# Fitting a nanobody to a nucleoside diphosphate kinase regulator

A helical surface that mixes aromatic rings with charged side chains poses an awkward chemical problem. Covering the rings frees ordered water, but burying a nearby charge is costly unless the binder supplies a polar partner. Our site, on the nucleoside diphosphate kinase regulator from Paracoccus, is such a surface.

Target sequence: MSKHMTNSRNRPGRQPKIILDQATVHRIESLGQRLYQSNPTLADRLFGELGRARLVSRDKLPANVVSLGRRVTYRDEATGEEKVVVLTSPEDADISQQRISVLTPIGVALLGLSEGAQFGWNDRTGATRSLTVLRVEAAEAVVI

Starting nanobody: EVQLVESGGGLVQAGGSLRLSCVASGITISSATLAWYRQPPGNERDWVATIRRSGTFYADSVKGRFTVSRDNAKNTLYLQMNSLEPEDTATYYCWDPSRQIWGQGTLVTVSS

Here is the predicted structure of the unmutated complex.
Amino acid sequence: MSKHMTNSRNRPGRQPKIILDQATVHRIESLGQRLYQSNPTLADRLFGELGRARLVSRDKLPANVVSLGRRVTYRDEATGEEKVVVLTSPEDADISQQRISVLTPIGVALLGLSEGAQFGWNDRTGATRSLTVLRVEAAEAVVI
Amino acid sequence: EVQLVESGGGLVQAGGSLRLSCVASGITISSATLAWYRQPPGNERDWVATIRRSGTFYADSVKGRFTVSRDNAKNTLYLQMNSLEPEDTATYYCWDPSRQIWGQGTLVTVSS
Repeated sequence: MSKHMTNSRNRPGRQPKIILDQATVHRIESLGQRLYQSNPTLADRLFGELGRARLVSRDKLPANVVSLGRRVTYRDEATGEEKVVVLTSPEDADISQQRISVLTPIGVALLGLSEGAQFGWNDRTGATRSLTVLRVEAAEAVVI
Repeated sequence: EVQLVESGGGLVQAGGSLRLSCVASGITISSATLAWYRQPPGNERDWVATIRRSGTFYADSVKGRFTVSRDNAKNTLYLQMNSLEPEDTATYYCWDPSRQIWGQGTLVTVSS
């Protein structure tokens, strides 16, 4: 017996506002415009989040907020697995080094979240997916 | 309570036009990112168009035929569909990606 109804996909007010500095927003908007050609659903998620973000000056971006170049420990609530990644621009992505592009489903979900925040969305099948940010820290210099 | 309600669907002959409406309540749409998607019978939901504060974006299959716009006074998103073809037959949905809210849909049937 299925407990999921079509109207359960509407989850107003559950998503925390993300926090970003203006320079990061501009860079991600520039990188992400091409997504409408290949992945318009992800583009809509990305630009929807950017459009409601709380903007701060770069020197006031909290250290515990996910942003480009920071290392994130998160829990994938669908699997219970904890993962450690560095969030990057697409050209710097390297899965073998745990560097994921901001222009991926996980990258969009993590961007701008504070430690302790959870982000949820429905995938193409209507199943609820979510992740929780456990720790945010400055990235190591692995991009040598 | 945030709601999106679509209307304006119906039966139209190929080559015809329809305008769909999506009335928002519980949110202000003036600078929001809002989108139109459609689900053809027996198929997955496909992106149609998105309006952002900075511009509008269209799927290649509808460019030049469909126009998205908004009327801030009525808190309403529109989809003007011209030169309709049978492959445009679908249930059309309004989508707020930041709140992850879908409308209930409005059926458009294009007969040849």

At the start, the binder's CDR2 loop meets target Y36, D44 and F47, CDR1 lies against target G48, and CDR3 reaches from the same helical face to a strand around target W121. Framework residues Y37 and W47 also take part.

Each candidate is built from the incumbent, the best design so far, and compared with it. Replacements always name binder residues. All structures and binding effects here come from computation, not measurement.

## 1. P97F+R99N

Predicted binding for P97F+R99N shows a large loss relative to the incumbent. In CDR3, P97 rests against target D44, while binder R99 only grazes target R11. The candidate has no reliable placement, so its contacts cannot be read. A phenyl ring may be too bulky at 97, but either replacement could be responsible.

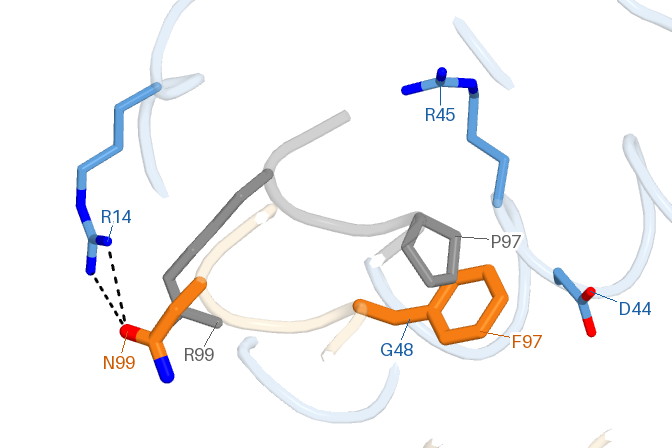
P97F+R99N near target R14, D44, R45 and G48, with old side chains in gray, new ones in orange and target residues in blue. These views use one predicted model apiece and draw its polar contacts as dashes; the discussion ignores those that don't recur across predictions.

## 2. F57Y+R99E

The F57Y+R99E candidate's modelled affinity falls sharply. Binder F57, in CDR2, lies against target Y36. The replacements add a hydroxyl to that binder ring and reverse the charge at 99. No trustworthy complex emerges to show which matters more.

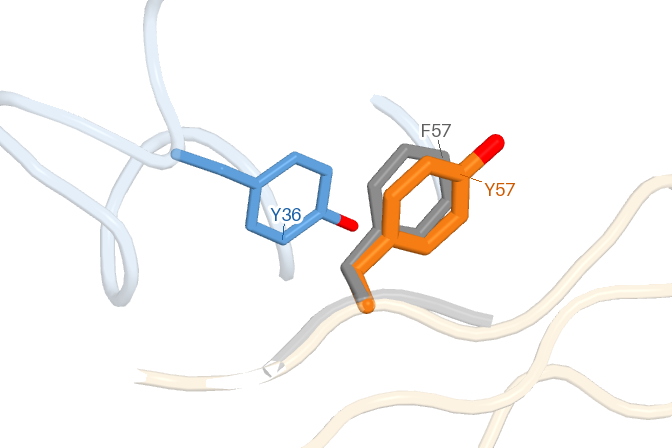
F57Y beside target Y36, with the candidate overlaid on the earlier design's pose.

## 3. T50R+R99L

The computed effect of T50R+R99L on binding is strongly detrimental. T50, in CDR2, touches target Y36 and hydrogen-bonds to target D44. Arginine could pair with an aspartate but may be too long here, and the candidate's position is too uncertain to tell. Every candidate so far also removes binder R99, which remains a suspect.

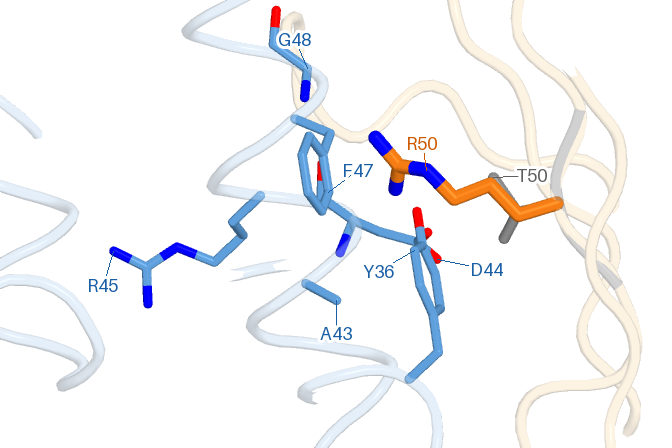
T50R overlaid on the earlier pose, among target residues including Y36, D44 and F47.

## 4. F57P+S98T

For F57P+S98T, the prediction is a large gain in binding over the incumbent. Proline at 57 keeps the contact with target Y36. In CDR3, S98 lay against target G48 and R52, whereas T98 stays on the glycine and hydrogen-bonds to target Q15 through both backbone and side chain.

The nanobody also shifts, bringing its W95 against target T41 and D44. Threonine keeps a hydroxyl while adding a methyl group, which may improve the fit, though the credit cannot be divided. Both replacements carry forward.

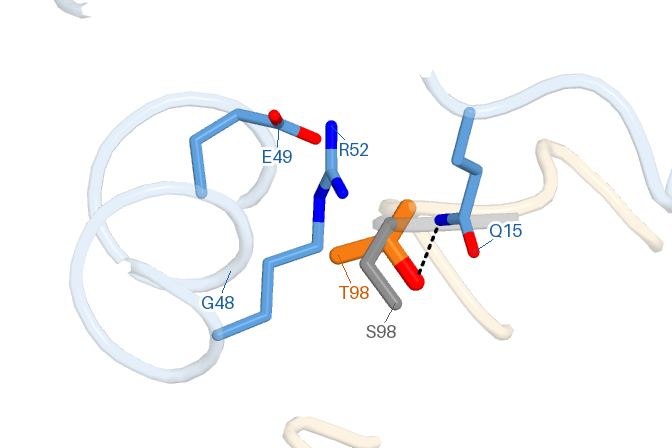
S98T with target Q15, G48, E49 and R52.

## 5. G55S+T98P

With G55S+T98P, expected affinity drops steeply. Position 55, in CDR2, makes no lasting target contact before or after. Binder P98 sits against target G48 and R52 but gives up the hydrogen bonds to target Q15. Proline has neither a hydroxyl nor a backbone NH, a plausible cost even though binder Y37 gains a hydrogen bond to target T41.

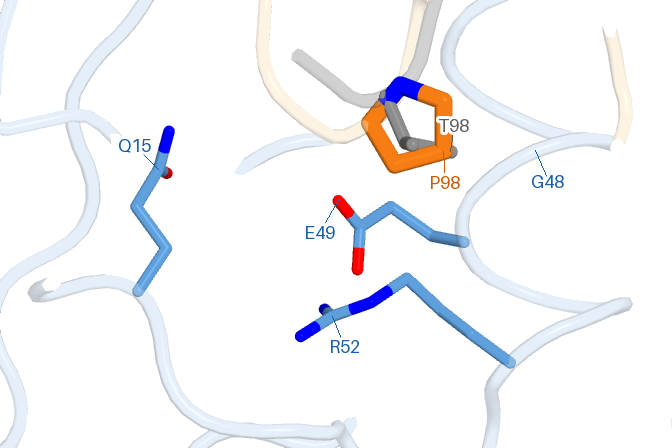
T98P with target Q15, G48, E49 and R52.

## 6. S31T+P57F

The effect of S31T+P57F on predicted binding is very unfavorable. S31, in CDR1, has no stable partner, and binder P57 touches target Y36. The candidate cannot be placed with confidence. Phenylalanine met that same tyrosine in the starting design, so the contacts do not explain this loss.

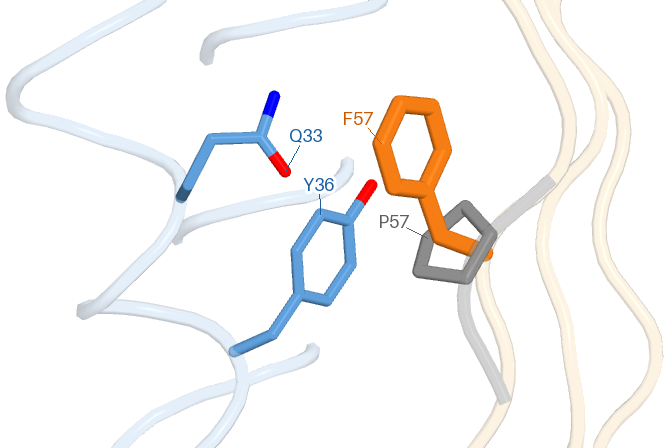
P57F beside target Q33 and Y36.

## 7. R52Y+P97A

Modelled binding for R52Y+P97A shows a gain over the incumbent. In CDR2, arginine at 52 lay against target F47, and tyrosine reaches target Y36 as well, as might suit a ring in an aromatic patch. The smaller binder A97 still touches target D44.

Elsewhere, binder T33 settles against target F47 and hydrogen-bonds to its backbone, and binder R53 forms a salt bridge with target E29. Binder W95 leaves target T41 and D44. Both replacements join the incumbent.

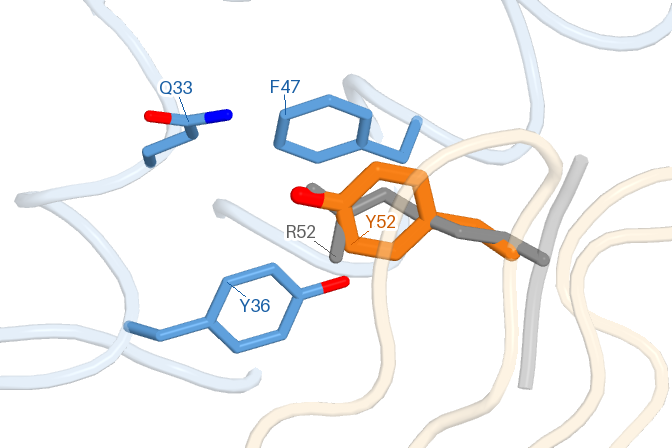
R52Y with target Q33, Y36 and F47.

## 8. S31D+Y52F

The S31D+Y52F candidate's computed affinity decreases greatly. Binder S31 now brushes target G51, but aspartate finds no steady partner. Binder F52 keeps target F47 and trades target Y36 for Q33. The nanobody moves, separating its T50 from packing with target D44 and its T98 from target G48. Its Q100 also loses a hydrogen bond to the target G120 backbone. The damage may reflect this broad loosening.

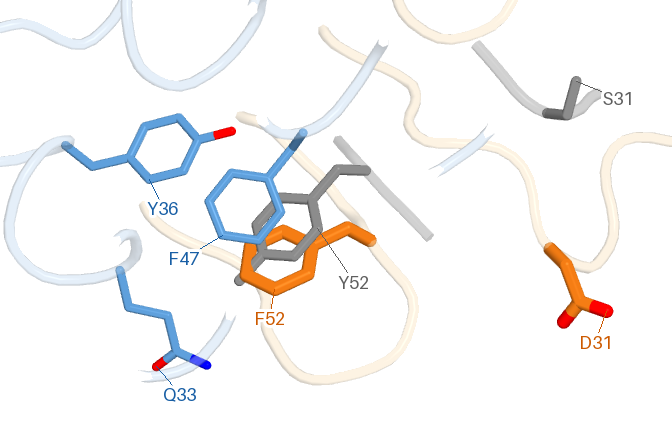
S31D+Y52F, with target Q33, Y36 and F47 drawn.

## 9. S31W+Y52F

S31W+Y52F has a detrimental effect on predicted binding. Tryptophan at 31 loses serine's faint touch on target G51 and gains nothing lasting. Binder F52 keeps target Y36 and F47 and adds Q33, but binder Q100 again loses its bond to target G120. This candidate differs from the previous one only at 31, so tryptophan appears less harmful there than aspartate.

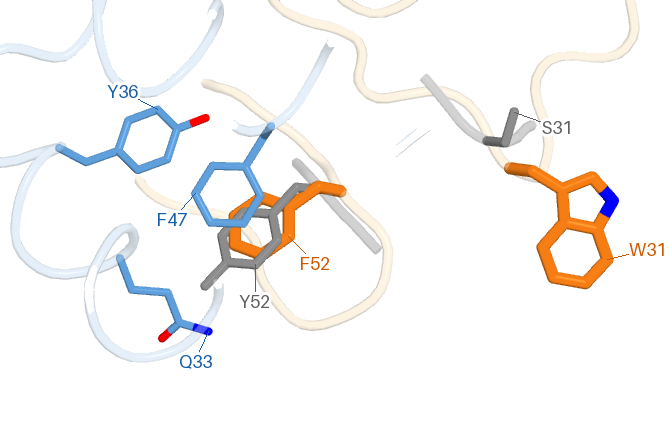
S31W+Y52F, with target Q33, Y36 and F47 drawn.

## 10. T33N+Q100W

For T33N+Q100W, computed binding shows a large loss against the incumbent. Both original residues hydrogen-bond to target backbone: T33, in CDR1, at F47, and Q100, in CDR3, at G120. The glutamine also leans on target W121. No dependable arrangement is found for the candidate. Backbone bonds demand precise geometry, which these differently shaped side chains may not supply.

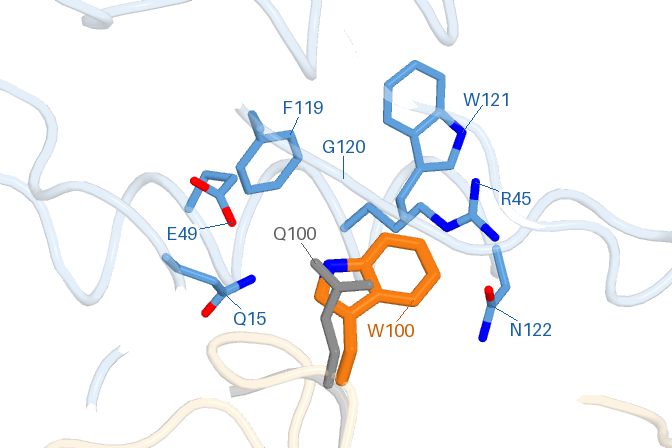
Q100W overlaid on the earlier pose, near target residues including E49, G120, W121 and N122.

## 11. Y52F+R53H

Predicted affinity for Y52F+R53H is much lower. Binder F52 covers target Y36 and F47 as tyrosine did. At 53, the salt bridge to target E29 dwindles to a glancing touch. Histidine is shorter than arginine and mostly uncharged, which could explain the loss, although the missing tyrosine hydroxyl may contribute.

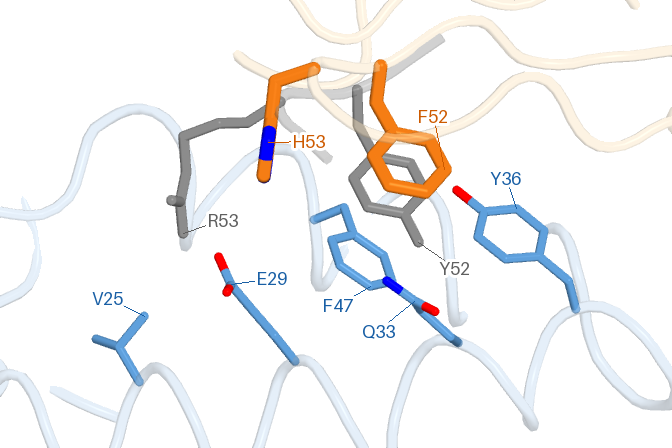
Y52F+R53H with target V25, E29, Q33, Y36 and F47.

## 12. S31Y+A97Y

The modelled effect of S31Y+A97Y on binding is strongly negative. Binder Y31 finds no regular partner. Where alanine at 97 touched only target D44, tyrosine extends across target R45, G48 and E49 too, hydrogen-bonding to the glutamate.

The nanobody repositions and gains hydrogen bonds to target E29 and Q37, but its T33, T50 and Y52 lose their packing against target F47, D44 and Y36, respectively. A large ring at 97 may lever the central interface apart.

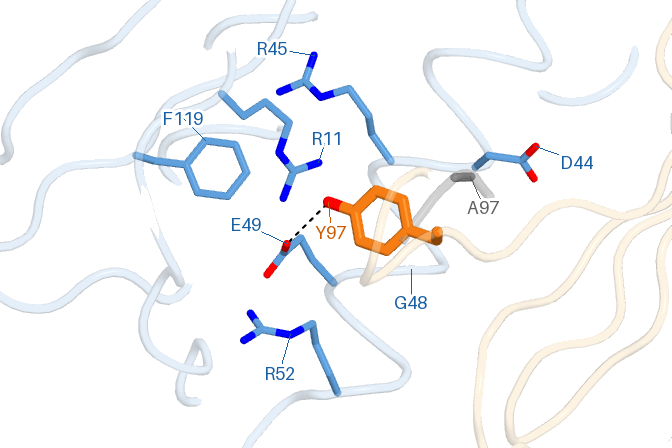
A97Y among target residues including D44, R45, G48 and E49.

## 13. G55S+P57F

Binding is predicted to improve over the incumbent with G55S+P57F. Position 55 still makes no steady contact. Proline at 57 touched only target Y36, while phenylalanine spans target Q33, Y36 and F47. Binder Y52 leaves target Y36 to lie against target E29 and L50, with a hydrogen bond to the glutamate.

Each replacement appeared earlier in a losing pair, with a different partner and before Y52 was present. The rings at 52 and 57 may work together by dividing the patch between them. Both replacements carry forward.

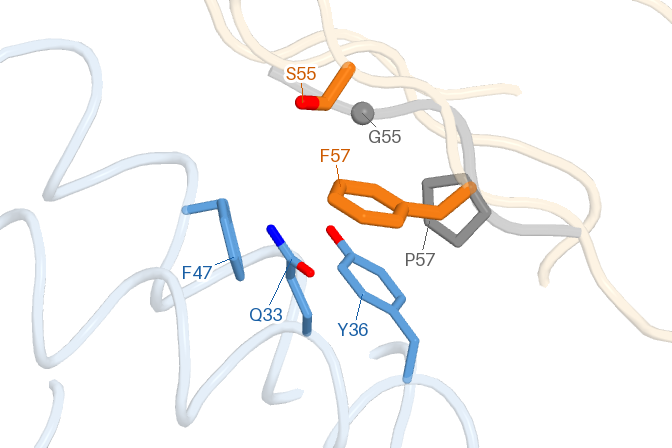
G55S+P57F, with target Q33, Y36 and F47 drawn.

## 14. Y52R+R53V

The Y52R+R53V candidate's expected affinity falls a long way. Arginine at 52 keeps target F47 but loses target E29 and L50, and valine at 53 gives up what were only faint contacts. The binder shifts, pulling its T33 off target F47 and G48, although its Q100 gains a hydrogen bond to target E49. This is consistent with Y52 helping to seat the nanobody.

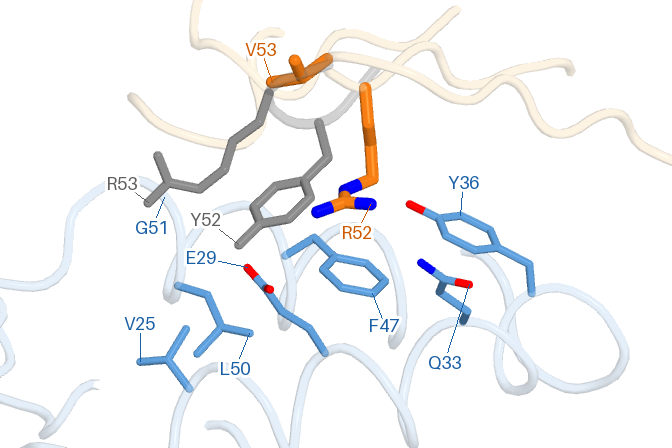
Y52R+R53V among target residues including E29, F47, L50 and G51.

## 15. T33M+T98L

The computed effect of T33M+T98L on binding is unfavorable. The two threonines hydrogen-bond to the target backbone at F47 and G48, respectively. Their replacements lose those bonds while touching more surface, with methionine adding target D44 and leucine target E49. As the nanobody moves, its Y52 slides from target L50 to G51, and its Q100 switches from target G120 to N122. Extra nonpolar contact apparently does not repay the lost hydroxyls.

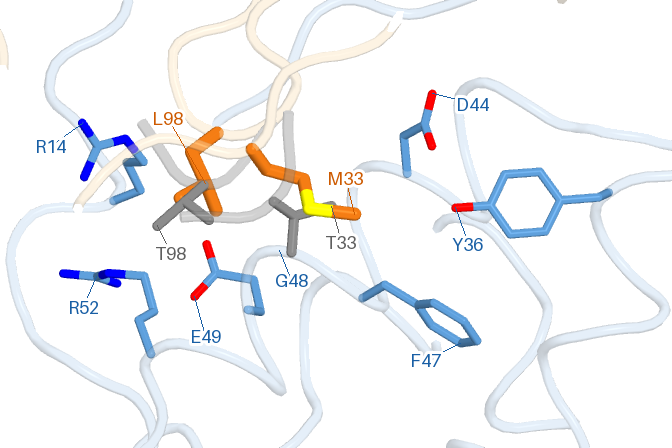
T33M+T98L among target residues including D44, F47, G48, E49 and R52.

## What this target wants

The best design is candidate 13, predicted to bind far better than the start, with a confidently modelled interface. It carries R52Y+G55S+P97A+S98T, and position 57 is back to phenylalanine.

Final sequence: EVQLVESGGGLVQAGGSLRLSCVASGITISSATLAWYRQPPGNERDWVATIYRSSTFYADSVKGRFTVSRDNAKNTLYLQMNSLEPEDTATYYCWDATRQIWGQGTLVTVSS

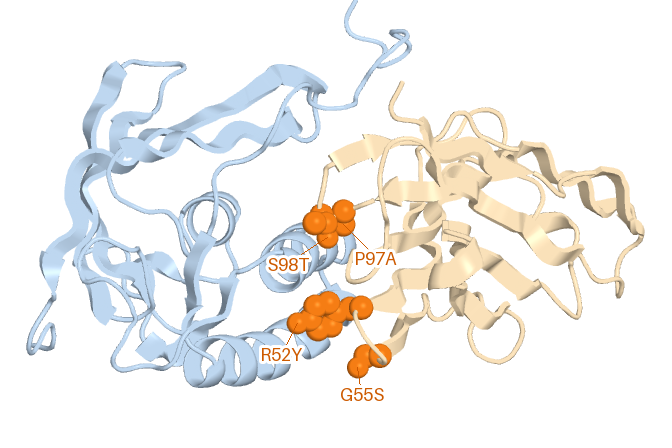
The final complex, with the target in pale blue, the binder in pale orange and side chains that differ from the start as orange spheres.

Because replacements came in pairs, single-position preferences are inferences. The predictions favor aromatic cover over target Y36 and F47, supplied by binder W47, Y52 and F57, with the tyrosine also bonding to target E29. Phenylalanine at 57 comes out ahead of proline only in the candidate that also has Y52.

Around those rings, they favor well-placed polar groups. Binder Y37 and T50 hydrogen-bond to target D44, while binder T33, T98 and Q100 bond to the target backbone at F47, G48 and G120. A small side chain suits position 97.

They disfavor aromatic bulk at 97, giving up Y52, and losing the hydroxyls at 33 and 98. Every candidate that changes binder S31 or R99 also fares worse, for reasons the contacts leave unclear. Overall, the predictions favor keeping these hydrogen bonds and ring contacts over simply covering more surface.